The target is a bacterial O-acetyl-ADP-ribose deacetylase: MDGAIHRAGGPAILRECREIRRTRHPDGLPAGRAVTTGGGNLKARFVIHTVGPVWRGGSAGEDGVLADAYRSSIREAEAKGLSSLAFPAISTGVYGFPKDRAARIVAGLLKDYFLGGPKLSRIRMVFFSAADAEIFLKEAAPLLTGSP

The starting nanobody, numbered sequentially rather than by an antibody scheme, is: QVQLQESGGGLVQAGGSLRLSCAASGRTFSDYIMGWFRKAPGKEREFVAAIGGSSGTAYYADSVKGRFAFSRDNAKNTVYLQMNSLKPEDTAVYYCVADNGYSIELGGGLTFDYWGQGTQVTVSS

The two are predicted to dock like this:
């Protein structure tokens, strides 16, 4: 995902990322944190950059770090006054986070977000495959359509 | 470009059954996430059911779970909602909905990009 964003967005996004690294995160962006750049050549007004956890088996706080990556990104979008946000499936690729577990965590935090007076009106989860989207739908539907 | 056409609505007595159909045109929907919403007079639209494109597994609102069965026939580019044990509170306009199978959109609940025109279901007591 990051490589495709830099290729499509062009050098302005890369320059901003280097400046943020130099001034705010010289040792790299900590897992669970997020920063914002402009969209460069992309259609989006802004790109929010975040680092999810590498999966180490589940006992190293990975669930909390994943949740923090999503929450930090939402806070960045709200700070820019945005009404919508799209996410990739953070950490479920080469970082190895189990897809069903990630889906439960993300669906839960999004449910809580929308119940708590959200400033964003829409959040879109974008997946590499239809099968991955269906895993998220399976875990999200009971939480987002269920009883009070 | 995508069009959804509902059919199968009507008047039925409480305890009865209806089967709604939704024929899709403009493209093959085998990978799409499909669903049903309903709108009763004086109420907000509510989610009824969704069905995934990959496995065909269906998901239901609590109010209809166990009574409604959602299925798809990819050869006919059509989905079906079998509604059993109907109650007067099931009276509503039922809308077929669809979204591409690579994303899920949320805005307080599941949301969908494509909407049919709706079909009326009336359940008399």

All structures and binding effects here are computed predictions, and none has been tested at the bench.

Is Glu105Ser an upgrade over the starting design? In the binder's CDR3 loop, Glu105 forms salt bridges with the target's Arg122 and Arg124. Yes, it's a predicted upgrade, and it becomes the running best. Ser105 hydrogen-bonds to Arg124, while the binder's Asp113 picks up a salt bridge to Arg122. With that aspartate serving both arginines, the glutamate may not repay the cost of shedding its water.

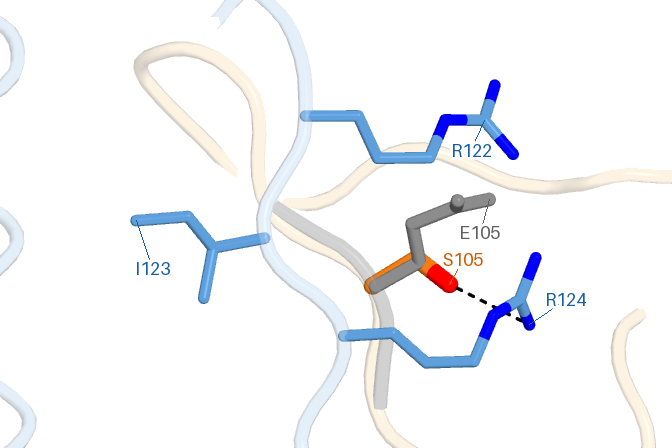
Glu105Ser beside target Arg122, Ile123 and Arg124, with the old side chain gray, the new one orange and target residues blue. Each close-up shows one of several predicted models, with close polar atoms joined by dashes; the description keeps to bonds found in a majority of the models.

Do Ile104Gln and Asp113Ser make a better, worse or equivalent binder? Ile104 pairs backbones with target Met125 and rests against Phe136 and Leu137, while Asp113 bridges the two arginines. The predicted binder is far worse, with no reliable placement on the target. Losing a hydrophobic anchor, the salt bridges or both could be responsible.

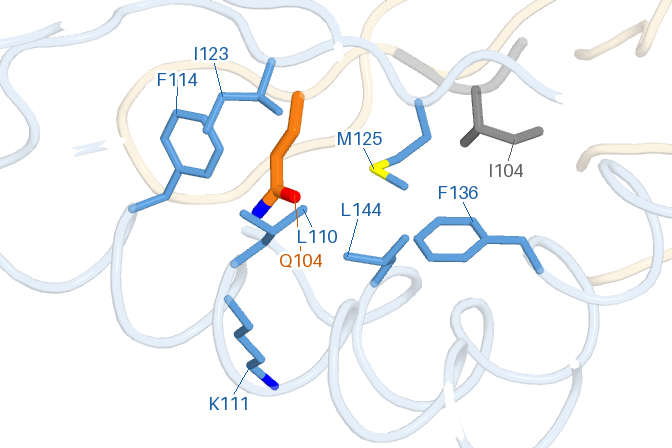
Ile104Gln, overlaid on the earlier pose, near target Ile123, Met125 and Phe136.

Would Tyr59Val with Ile104Phe hold the target more firmly? Tyr59, in CDR2, lies against target Leu137, Lys138 and Ala141, and Ile104 touches the same helix. No, the modelled hold is less firm. Val59 gives up Lys138, while Phe104 adds target Phe127 and Ala133. The binder's Leu110 also loses Leu137, so either crowding by the new ring or loss of the old one may be at fault.

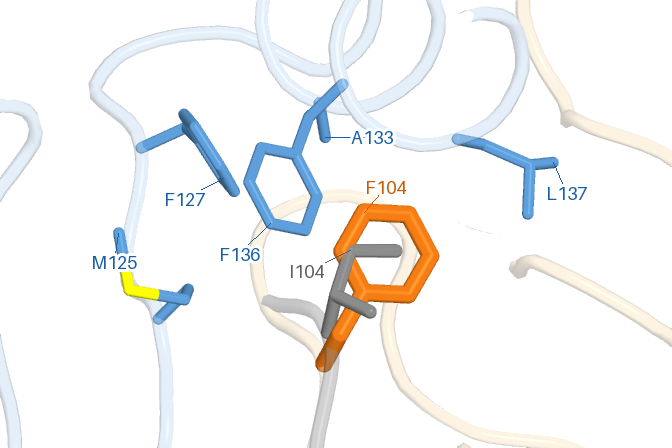
Ile104Phe among target Met125, Phe127, Ala133, Phe136 and Leu137.

What do Gly107Arg and Gly108Ser do to binding? Both CDR3 glycines graze target Phe114, and Gly107 also brushes Ser121. The pair weakens predicted binding. Ser108 adds little contact, and Arg107 lands against target Arg122, where the two positive charges probably repel.

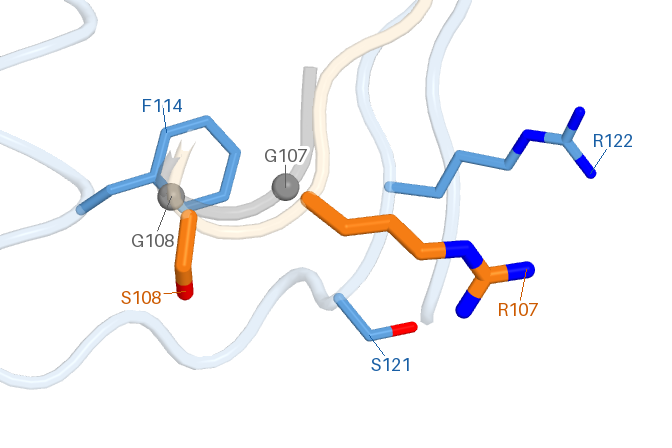
Gly107Arg and Gly108Ser near target Phe114, Ser121 and Arg122.

Are Gly53Lys and Tyr59Arg an upgrade over the running best? Gly53 skims target Glu134, and Tyr59 covers the helix around Lys138. No, they're a large predicted downgrade, leaving no trustworthy pose. Lysine may not fit where glycine sat, or arginine may be unwelcome beside Lys138.

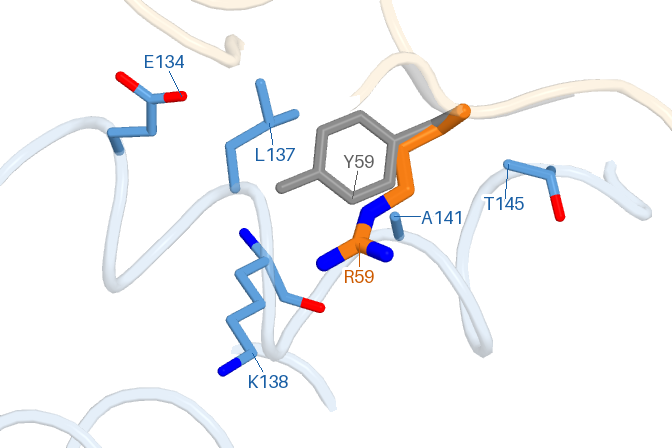
Tyr59Arg, overlaid on the earlier pose, near target Leu137, Lys138 and Ala141.

How does Tyr59Trp alone rate: better, worse or equivalent? It replaces the ring lying on target Leu137, Lys138 and Ala141 with a larger one. The computed result is a worse binder. Tryptophan keeps those partners and also reaches target Pro148, so the contacts don't explain the drop.

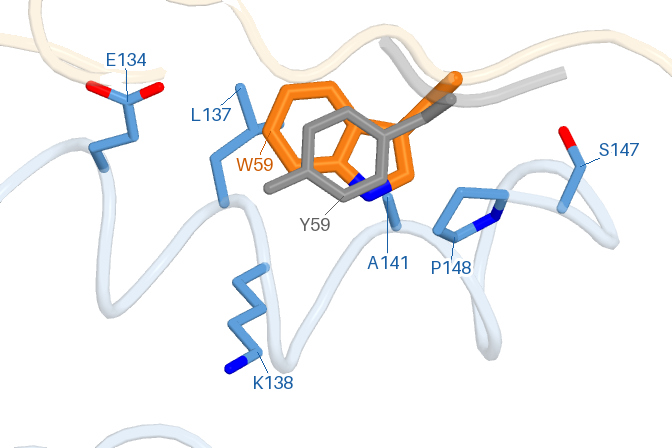
Tyr59Trp with target Leu137, Lys138, Ala141 and Pro148.

Do Ser54Gly and Gly56Tyr leave the target bound more firmly? Ser54 makes a backbone hydrogen bond with target Glu134, which Gly56 only brushes. No, it is predicted to be held about as firmly. Gly54 loses the bond and Tyr56 finds no lasting partner, suggesting that this edge of CDR2 contributes little. The running best stays.

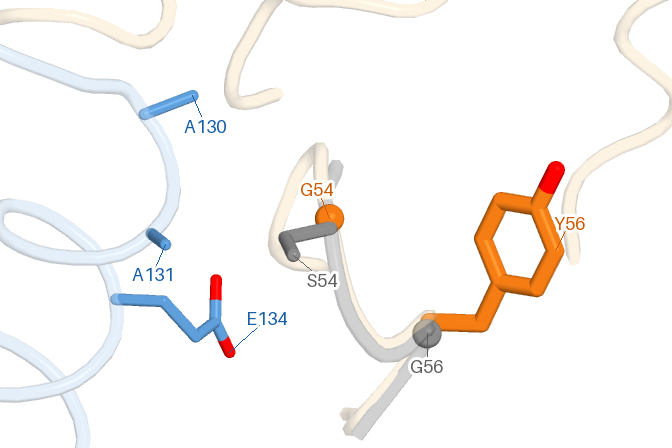
Ser54Gly and Gly56Tyr near target Ala130, Ala131 and Glu134.

What does Ser55Arg do to binding? Ser55 hydrogen-bonds to target Glu134 through both backbone and side chain. Predicted binding holds steady, and the mutation is not kept. Arg55 retains the backbone bond and leans on Glu134 without forming a salt bridge. Neighboring opposite charges don't necessarily pair up.

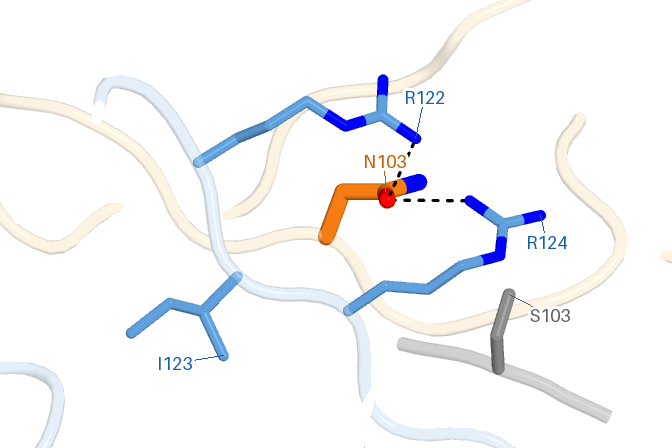
Ser55Arg beside target Glu134.

Is Ser103Asn plus Leu106Lys an upgrade? Ser103 hydrogen-bonds to target Arg124 and touches Val126. Leu106 nestles against the target's Leu110 and Leu144 and pairs backbones with Ile123. No, it's a modelled downgrade. Asn103 bonds to both target arginines, but Lys106 leaves the leucines and the binder shifts. The likely problem is that a charged side chain is costly to bury in a greasy patch.

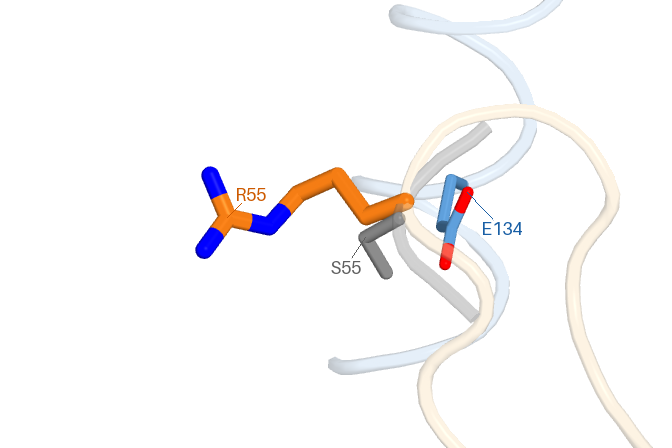
Ser103Asn near target Arg122, Ile123 and Arg124, with the old binder overlaid on the new pose.

Is the binder better, worse or equivalent with Ser54Ala and Leu106Asp? Ser54 bonds to target Glu134, and Leu106 occupies that greasy patch. It is predicted to be far worse. Ala54 loses the bond, and Asp106 merely skims target Phe114, Pro118 and Ser121. As the pose moves, the binder's Tyr102 switches backbone partners from target Phe127 to Met125, suggesting that Leu106 keeps CDR3 aligned with the target's strand.

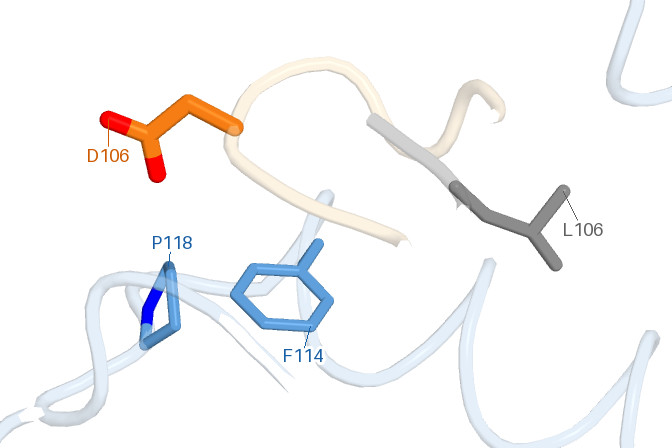
Leu106Asp near target Phe114 and Pro118, with the old binder overlaid on the new pose.

Might Ser105Glu and Leu106Phe give a firmer grip? Ser105 bonds to target Arg124, and Leu106 sits on the two target leucines. No, the computed grip is looser. Phe106 stays in the patch and adds target Phe114 and Phe136, while Glu105 restores its salt bridges. Since this undoes the first round's gain, the glutamate could explain the loss without the ring being at fault.

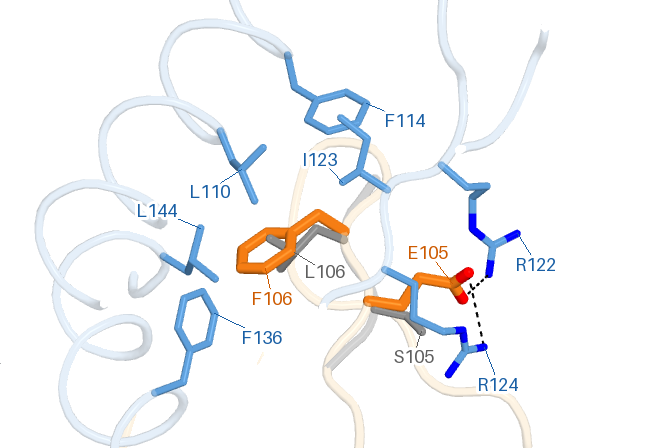
Leu106Phe and Ser105Glu with target Leu110, Phe114, Arg122, Arg124, Phe136 and Leu144.

What happens to binding with Asp99Asn and Leu106Gln? Asp99 forms a salt bridge with target Arg124, and Leu106 fills the hydrophobic patch. Predicted binding weakens sharply. Asn99 has no stable contact, Gln106 moves to target Phe114 and Ser121, and the binder's Tyr102 slips to Met125 again. Even an uncharged polar residue seems to suit the patch poorly, though the lost salt bridge may contribute.

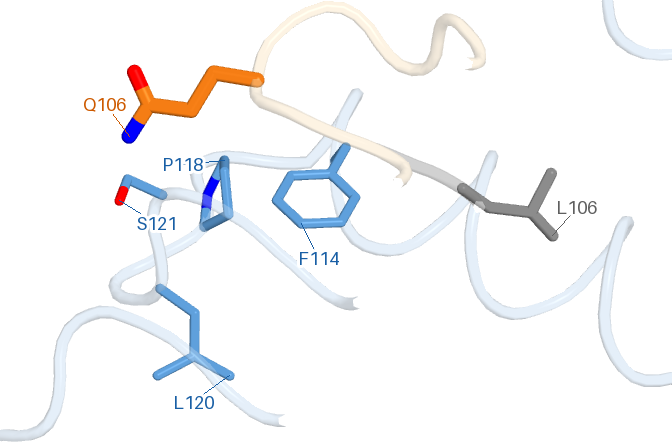
Leu106Gln near target Phe114 and Ser121, with the old binder overlaid on the new pose.

Are Ser54Tyr and Gly108Trp an upgrade? Ser54 contacts target Glu134, while Gly108 hardly reaches Phe114. No, they're a predicted sideways move and are left behind. Tyr54 spreads onto target Ala130 and Ala131, and Trp108 lies against Phe114 and Pro148. Extra contact at these margins apparently buys little.

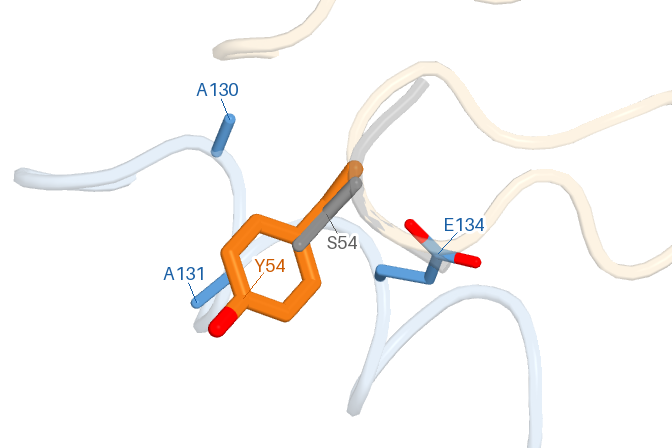
Ser54Tyr beside target Ala130, Ala131 and Glu134.

Do Ser54Ile and Ser103Val yield a better, worse or equivalent binder? Ser54 sits against target Glu134, and Ser103 bonds to Arg124 and touches Val126. The prediction is a better binder, and both join the running best. Ile54 adds target Ala130, Val103 rests on Arg124, and the binder's Ile104 gains Phe127 and Ala133, although Arg124 loses its polar links to binder positions 99, 103 and 105. Valine's preference for extended strands may help, as may isoleucine's packing, but this round cannot separate them.

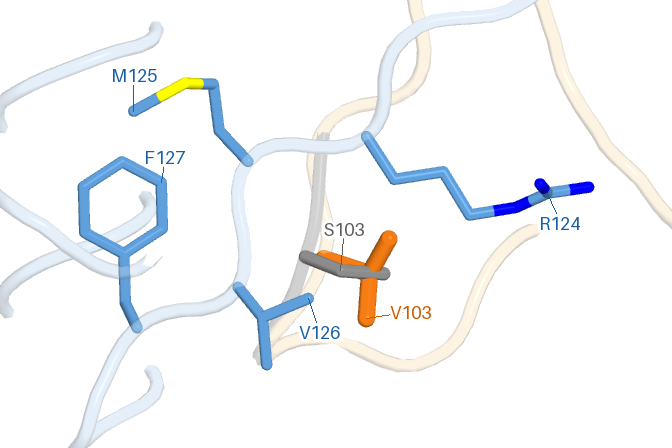
Ser103Val alongside target Arg124, Met125, Val126 and Phe127.

Is the target held more firmly with Gly101Arg and Ser105Glu? Gly101 grazes target Ala130 and Ala133, and Ser105 now only brushes Arg122 through Arg124. No, the expected hold is less firm. Arg101 leans on Ala130, and Glu105 bridges both target arginines again. Glutamate here once more accompanies a poorer result, though Arg101 may share the blame.

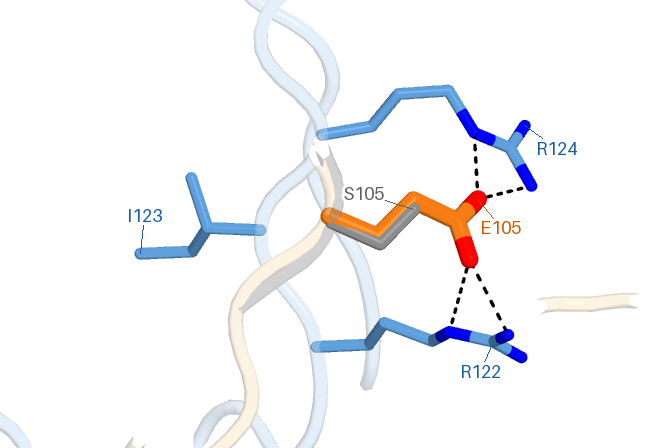
Ser105Glu beside target Arg122, Ile123 and Arg124.

What do Gly53Ser and Tyr102Asn do to binding? Gly53 now has a backbone bond to target Glu134, while Tyr102 pairs backbones with Phe127 and touches Phe128 and Ser129. They strengthen predicted binding, and both are carried forward. Ser53 keeps glycine's bond. Asn102 lets go of Phe128 but keeps the pairing and adds a side-chain hydrogen bond to Phe127's backbone. That plausibly fastens the end of the paired strand, although neither mutation is tested alone.

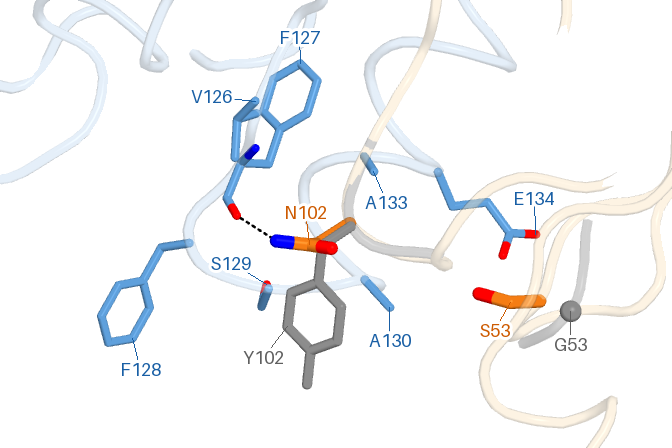
Tyr102Asn and Gly53Ser with target Phe127, Phe128, Ser129 and Glu134.

Is Gly52Ser with Leu106Tyr an upgrade? Gly52 lightly touches target Glu134 and Leu137, and Leu106 still sits on the target's Leu110 and Leu144. No, it's a sideways move in the models, so the running best stands. Ser52 bonds to Glu134 as its neighbor Ser53 loses its own bond. Tyr106 keeps leucine's contacts and adds target Lys111 and Phe114, suggesting that the patch tolerates an aromatic ring.

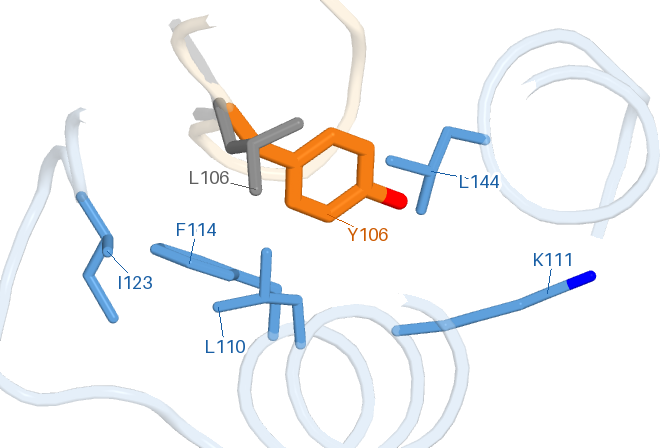
Leu106Tyr among target Leu110, Lys111, Phe114, Ile123 and Leu144.

Does Leu106Ser alone make a better, worse or equivalent binder? It replaces the residue that touches both target leucines and pairs with Ile123. The predicted binder is far worse. Ser106 bonds instead to the backbone of target Ser121, the pose shifts, and the binder's Asn102 loses its bonds to Phe127. With no accompanying mutation, this is the clearest sign that a large hydrophobic residue here anchors the loop.

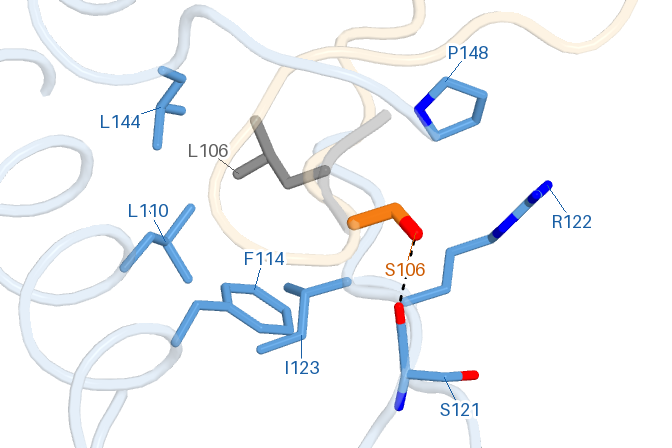
Leu106Ser near target Leu110, Ser121, Ile123 and Leu144, with the old binder overlaid on the new pose.

The best design overall carries Gly53Ser, Ser54Ile, Tyr102Asn, Ser103Val and Glu105Ser. It has a confidently modelled interface and is predicted to bind far better than the start: QVQLQESGGGLVQAGGSLRLSCAASGRTFSDYIMGWFRKAPGKEREFVAAIGSISGTAYYADSVKGRFAFSRDNAKNTVYLQMNSLKPEDTAVYYCVADNGNVISLGGGLTFDYWGQGTQVTVSS

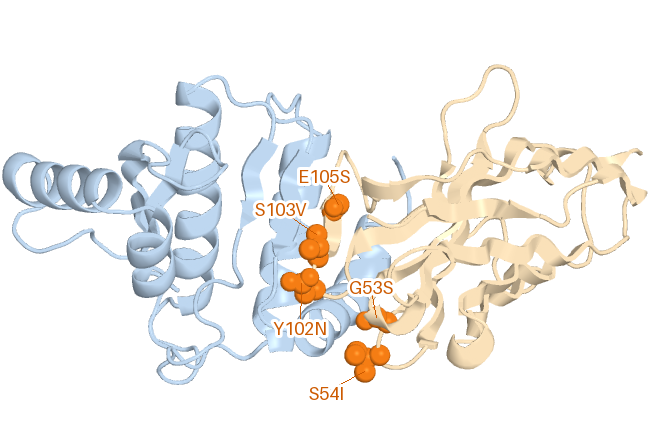
The final complex, with the target pale blue, the binder pale orange and the mutated side chains as orange spheres.

Against this target, the predictions favor a CDR3 that runs along the target's strand, with binder positions 102, 104 and 106 pairing backbones with Phe127, Met125 and Ile123. Position 106 needs a large hydrophobic side chain such as leucine, since every charged or small polar replacement, and glutamine too, comes with a shifted pose. Isoleucine is the safest choice at 104, although its replacements appear only in pairs. Asparagine at 102 and valine at 103 are favored, each alongside a CDR2 mutation.

Around that core, the models prefer binder Tyr59 on the target's helix, CDR2 backbone bonds to target Glu134, and binder Asp113 facing target Arg122 and Arg124, with a small neutral serine at 105. They argue against glutamate at 105 despite its salt bridges, and against positive charge beside target Arg122. Bulky rings at binder positions 54 and 108 add contact without improving predicted binding.